Reading a minibinder interface on an EthD domain

The binder covers a largely helical surface of a bacterial EthD domain-containing protein, where exposed hydrophobic side chains lie among charged ones. It is a minibinder of 69 residues that meets this surface mainly with its first two helices.

The target sequence is: MIKMIFCLRRKPGLTREEFQRYWLEEHAPKVRAAVEKIGMVRYVQSHSHDSAMGAAAARARGTADEYDGVMEGWWESEEQARAAFVANGPDAALMLLDDERRFIDLERSTIFMTREHVIF

The starting binder is: SEARESGERFLRKLENSPASARTKAQALVFFLYMAFGEDLDYDFNAMSDDENEDLVDELIRDLRRRLRR

Modelled complex:
């Protein structure tokens, strides 16, 4: 399996609450409707929240500014993802990208592909 | 083929799409890579709306050319 990680920052002018509400209530249903076309086998949204413990951990390590959330999407393989996208995906991908521009600051967000190593 | 049928559907969707020229160009670049391995590297953030509109036209012609093969 491969996993895409999308670390998101909200578009200027949105509160975190407005961003996360749109992401879960408006964007996620569009992803669900497109799931078979894009070939994704699992989709998870992790919403950042205010946490004194999280802030302390970040300060202790001097880490960069947090994201407003993280999306994780899984495919069976890069080959399966490409095959699904080529067969049925480009109009769904156009729609999803167009929707992302409404609430995500794409220039300050990042996408990368990973392979999981489960420790426990 | 599935790639030809998918590409032709995509072209029709692009024609009727209210998405910006930048969004259309980005989606076209990604499709050309995924379907045909064409590795195009544009700095969309540095491009004007007019430049993105011209790019969309060029990318559509490129896709049509590849679909005829």
């Amino acid at each position: 399996m491969i996993k895409m990680i999308f670390c998101l920052r909200r578009k200027p002018g949105l509160t975190r609450e407005e961003f996360q509400r749109y992401w879960l209530e408006e964007h996620a249903p569009k992803v669900r409707a497109a799931v078979e076309k894009i070939g994704m086998v699992r989709y998870v949204q992790s919403h950042s929240h205010d946490s004194a413990m999280g802030a302390a951990a970040a300060r202790a390590r001097g880490t960069a500014d947090e994201y407003d959330g993280v999306m994780e999407g899984w495919w069976e393989s890069e080959e399966q993802a490409r095959a699904a996208f080529v067969a049925n995906g480009p109009d769904a991908a156009l729609m999803l990208l167009d929707d992302e521009r409404r609430f995500i600051d794409l220039e300050r967000s990042t996408i990368f592909m990973t392979r999981e190593h489960v420790i426990f | 083929s599935e790639a030809r049928e998918s590409g032709e559907r995509f072209l029709r969707k692009l024609e009727n799409s209210p998405a910006s020229a930048r969004t259309k160009a980005q989606a076209l670049v990604f499709f050309l890579y995924m379907a045909f391995g064409e590795d195009l590297d544009y700095d969309f953030n540095a491009m004007s709306d007019d430049e993105n509109e011209d790019l969309v036209d060029e990318l559509i012609r490129d896709l049509r050319r590849r679909l005829r093969r």

Every structure and binding outcome here comes from computation, with nothing measured in the laboratory.

At the start, the binder's first helix runs past target V86, A87, P90, D91 and L94. Its second helix reaches from target R101, D98 and L97 across to F85 and R82, and binder N45, in a loop, hydrogen bonds to target E107. Each variant is built on and compared with the template, meaning the best design so far. Substitutions always refer to the binder.

What happens with A3P/F31K/Y33W? This variant is predicted to destabilize the complex severely, and it cannot be placed reliably on the target. In the template, binder F31 rests against target F85 and P90, while A3 only grazes target V86 and Y33 only grazes target R82. Lysine brings a charge to a hydrophobic contact, proline can disturb a helix, and tryptophan adds bulk. Any of these could contribute, and their effects cannot be separated.

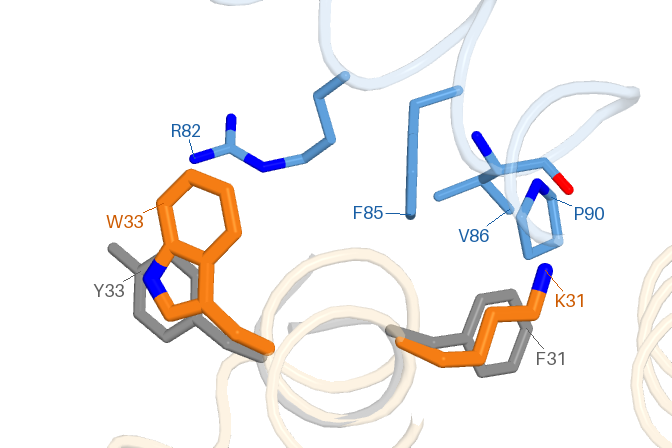
F31K and Y33W laid onto the earlier design's pose near target R82, F85, V86 and P90, with old side chains gray, new ones orange and target residues blue. Here and below, any dashes link polar atoms that lie close in one sampled model; the text goes by what most predictions agree on, which may be fewer bonds.

How does S6N/Q26H fare? It underperforms by a wide margin in silico, again without a trustworthy bound structure. Binder S6 in the first helix hydrogen bonds to the backbone of target V86 and A87, and Q26 in the second lies against target L97 and hydrogen bonds to R101. Both replacements are polar, but hydrogen bonds depend on reach and angle, so a change of shape at either site may be enough to break them.

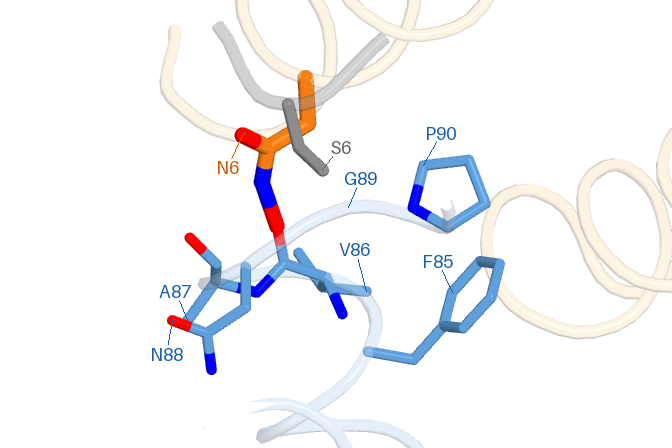
S6N beside the target stretch from F85 to P90.

What does Y33A do on its own? It is predicted to bind more weakly. The tyrosine, in the second helix, makes only glancing contact with target R82, and alanine keeps no steady contact at all. So small a loss hardly explains the result; the ring may also support the binder's own fold.

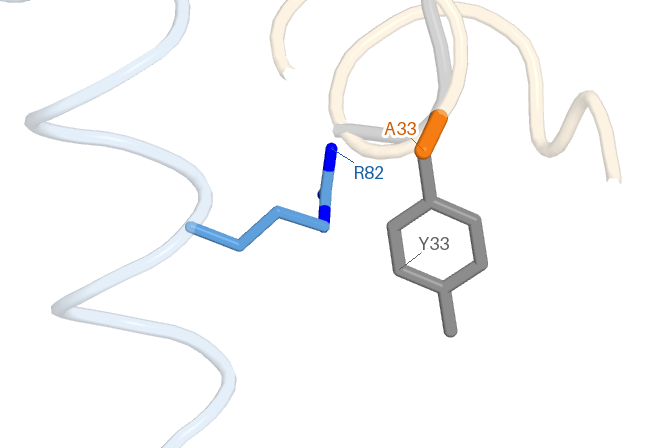
Y33A near target R82.

What is the effect of E2V? It is predicted to stabilize the complex, and it becomes the template. Position 2, at the start of the first helix, touches target A87 with either side chain. The partner is unchanged, but a compact hydrophobic valine plausibly suits the methyl group of alanine better than a charged glutamate does.

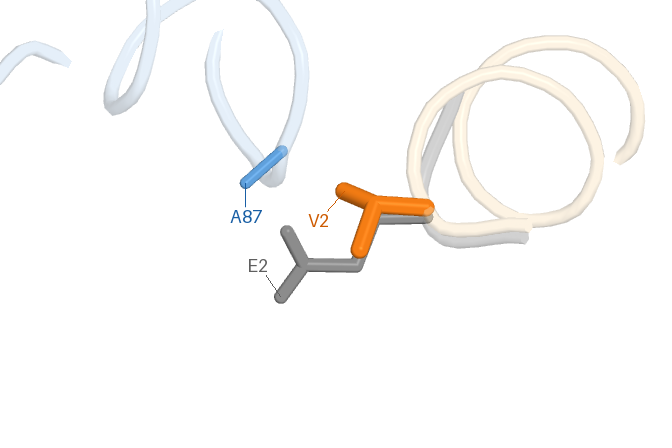
E2V next to target A87.

How does Y33A behave with V2 in place? It is again predicted to be damaging, so the tyrosine stays. This time neither tyrosine nor alanine has a lasting contact with the target. That strengthens the inference that Y33 acts indirectly, perhaps by steadying the helix that presents binder F30, F31 and M34.

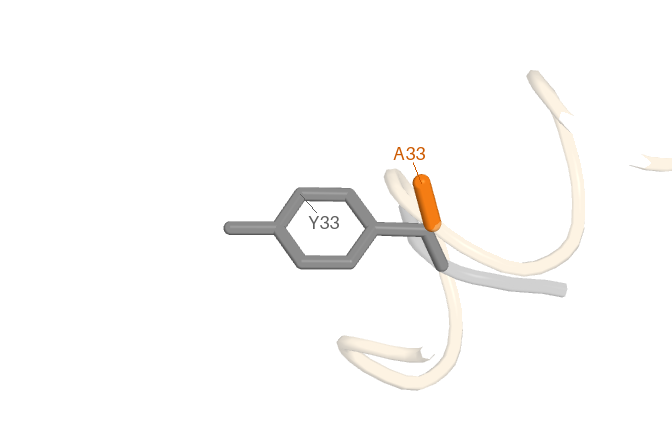
Y33A, with no target residue close enough to be drawn.

What comes of R22M/A27S? The pair outperforms the template in silico, and both substitutions are carried forward. Binder R22 in the second helix sits against target R101, putting like charges close together. Methionine keeps that contact with a long, neutral side chain, and position 27 touches target L94 as either alanine or serine. Relief of the repulsion is a likely explanation, although neither substitution is tested alone.

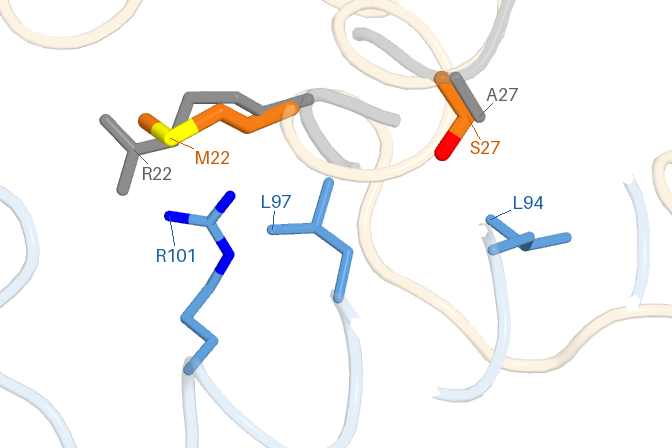
A27S and R22M with target L94, L97 and R101.

What about A3L/A35V? This variant is predicted to bind more weakly. Leucine at position 3 only brushes target V86, as alanine does. In the second helix, A35 touches target V86, whereas valine touches F85 instead. Binder V2 and S6 also stop packing against target A87. The added bulk may shift how the helices sit, but which substitution is responsible is unclear.

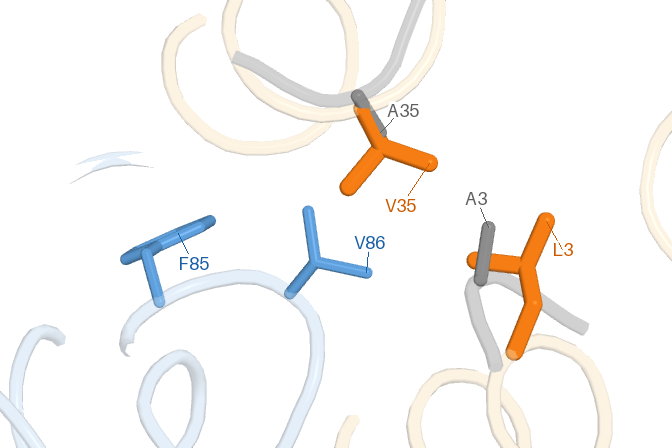
A35V and A3L near target F85 and V86.

What follows from R9E/N45Q? It is predicted to destabilize the complex. Binder R9 in the first helix donates a hydrogen bond to the backbone of target A87. Glutamate loses that bond and places a negative charge near target D91. Glutamine at position 45 preserves both the hydrogen bond and the packing with target E107, and binder K13 gains a salt bridge to D91. The charge reversal is the more obvious suspect, though the pair does not prove it.

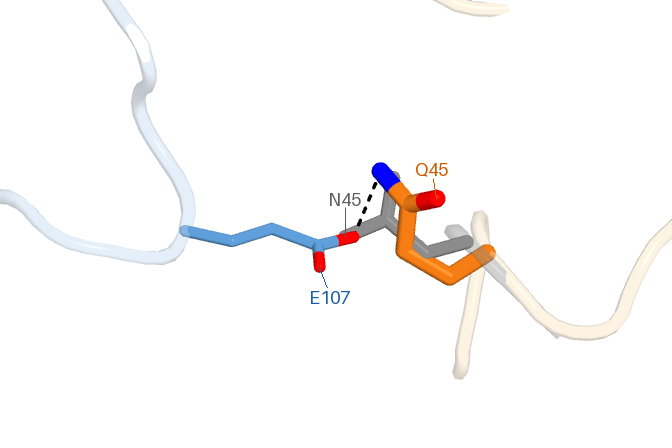
N45Q beside target E107.

How does L14I compare with the template? It is predicted to be tolerated, with no real gain, and leucine is kept. Both isomers, in the first helix, lie against target L94, and the variant also brings binder Q26 against target L97. The contact with L94 appears to accept either shape of aliphatic side chain.

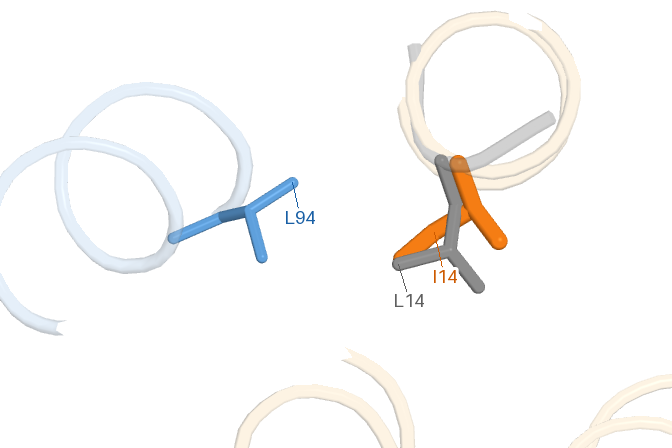
L14I next to target L94.

What happens with F30A/M34G? The variant is predicted to be highly damaging, and no dependable pose emerges. Binder F30 and M34, a turn apart in the second helix, both cover target F85. M34 also lies along target R82 and forms a backbone hydrogen bond with it. The substitutions strip away most of this hydrophobic surface, and glycine may loosen the helix too. The pair seems important, but the share of each residue is unknown.

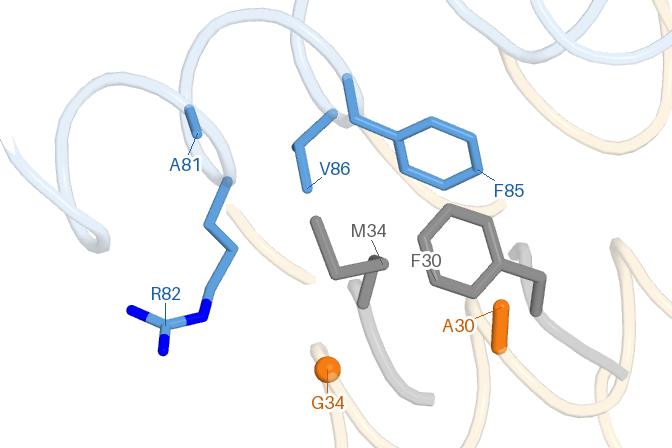
M34G and F30A with target A81, R82, F85 and V86.

Where does L14H/N45L lead? It is predicted to bind far more weakly, and its position on the target is left uncertain. Histidine puts a polar ring where binder L14 meets target L94, while the leucine side chain cannot make the hydrogen bond that N45 offers target E107. The earlier L14I and N45Q each preserve the chemistry and the contacts of their site. Here both sites change character, and either mismatch could be responsible.

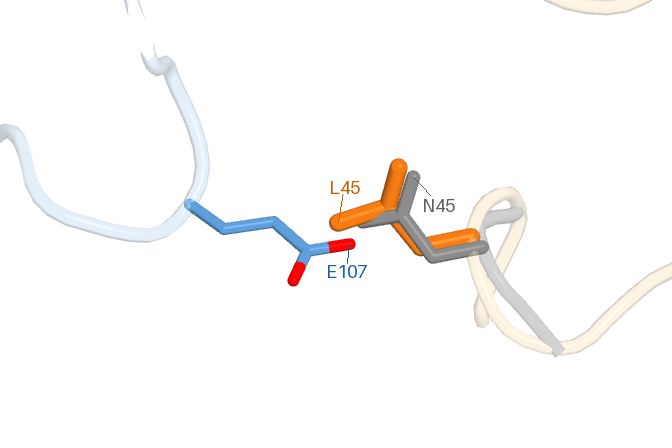
N45L laid onto the earlier design's pose near target E107.

What does K13A do? It is predicted to be advantageous and joins the template. Position 13 in the first helix touches target D91 before and after. Removing a lysine beside an aspartate might look costly, but in the template the two do not form a salt bridge. Alanine may keep the contact with less crowding while favoring the helix, although the contacts alone do not settle this.

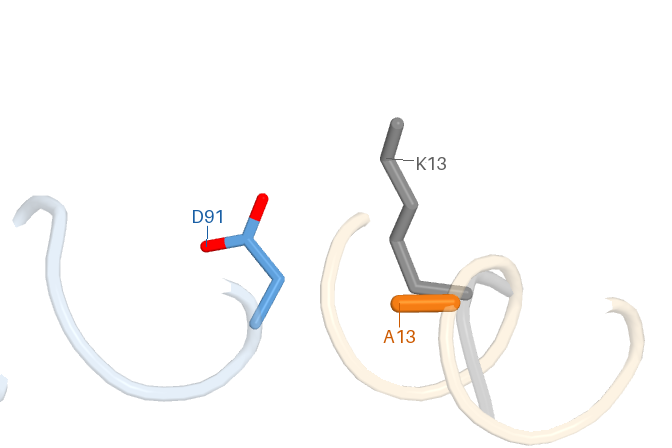
K13A beside target D91.

How does A3I/S20D/L32F fare? It outperforms the template in silico, and all three substitutions are kept. Isoleucine turns the marginal contact of position 3 with target V86 into real packing, and binder V2 now reaches V86 too. In the loop, S20 skims target D98, whereas aspartate skims R101, an opposite charge. Position 32 has no steady target contact either way.

There are losses as well: binder S6 gives up its hydrogen bond and packing with target A87, and A35 leaves V86. Hydrophobic cover of V86 from the first helix may outweigh them, which the leucine in A3L/A35V does not provide, but no single substitution can take the credit.

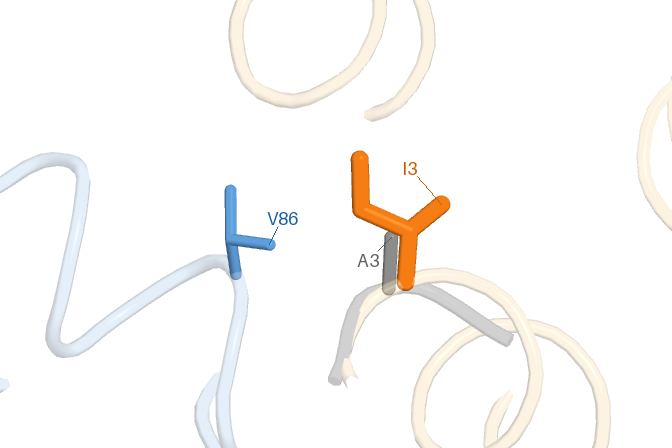
A3I next to target V86.

What is the effect of S48T? It is predicted to be neutral and is not adopted. Neither serine nor threonine at this loop position engages the target steadily, so the extra methyl group presumably has little to act on.

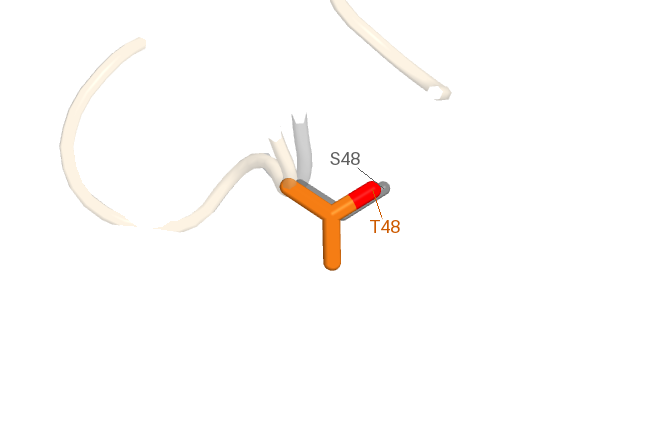
S48T, with no target residue within drawing range.

What comes of A19H? It is predicted to destabilize the complex strongly. Binder A19, in the loop between the first two helices, rests against target D98. Histidine keeps that contact, adds a hydrogen bond to D98 and reaches target L94, while binder Q26 gains contact with L97. These additions do not explain the outcome. The ring may strain a close fit or be costly to bury, a reminder that more contacts need not mean a better design.

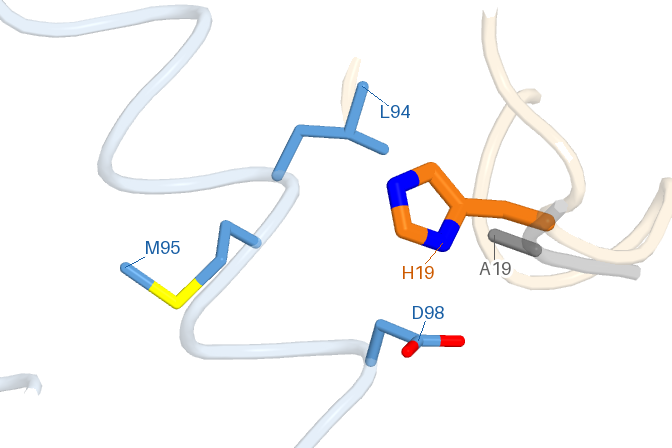
A19H with target L94, M95 and D98.

What about E15K? It performs about the same in silico, and the template is unchanged. Position 15 is in the first helix but holds no steady target contact with either residue. Unlike position 9, it has no apparent partner to sense a reversal of charge.

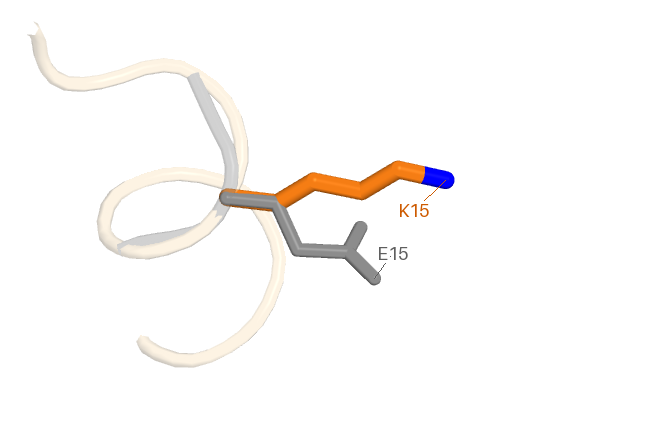
E15K, with no target residue near enough to appear.

How does A13V/M22Q compare? It underperforms in silico and is set aside. Valine still touches target D91, and glutamine still touches target R101. Around them, binder D20 gains a salt bridge to R101 and Q26 meets L97, but Q26 loses its hydrogen bond to R101, I3 leaves V86 and L14 leaves L94. Such scattered changes suggest a shift of the whole binder, which either substitution might cause.

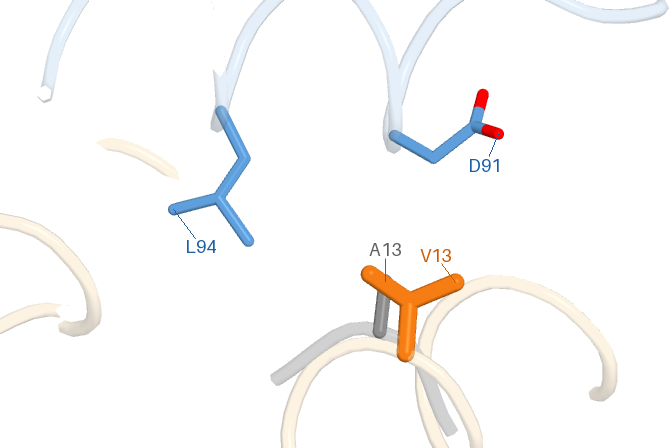
A13V near target D91 and L94.

The best design overall therefore carries E2V/A3I/K13A/S20D/R22M/A27S/L32F. It is predicted to bind far more tightly than the starting binder, and its interface is modelled with confidence.

Its sequence is: SVIRESGERFLRALENSPADAMTKAQSLVFFFYMAFGEDLDYDFNAMSDDENEDLVDELIRDLRRRLRR

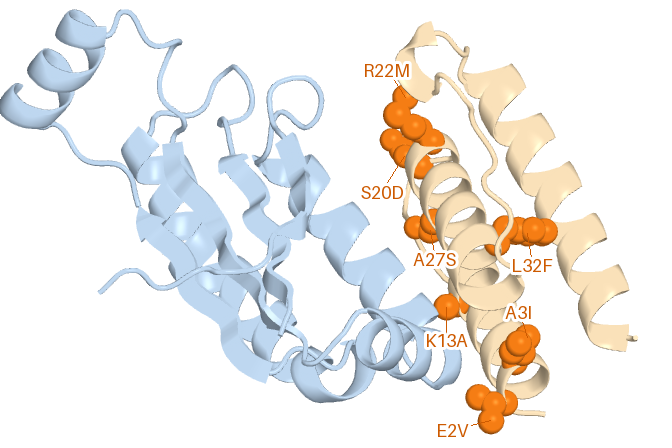
The whole final complex, with the target pale blue, the binder pale orange and the side chains that differ from the start as orange spheres.

What does this target want from a binder? The predictions favor hydrophobic cover along its exposed helical surface: binder V2 and I3 at target V86, with V2 also at A87; F10 and F31 at P90; F30 and M34 at F85; and F10 with leucine or isoleucine at position 14 against L94. Polar side chains anchor this cover, with binder S6 bonding to the backbone of target V86, R9 to the backbone of A87 and to N88, T23 and Q26 to R101, and N45 to E107.

The predictions also favor alanine at binder positions 13 and 19, facing target D91 and D98, methionine at 22 beside R101, and tyrosine at 33 despite its lack of steady contact. They argue against histidine at 19 and, less firmly because the substitutions come in combinations, against like charges near target R101 or D91, polar or truncated replacements in the hydrophobic contacts, and reshaping the hydrogen-bonding residues at 6 and 26.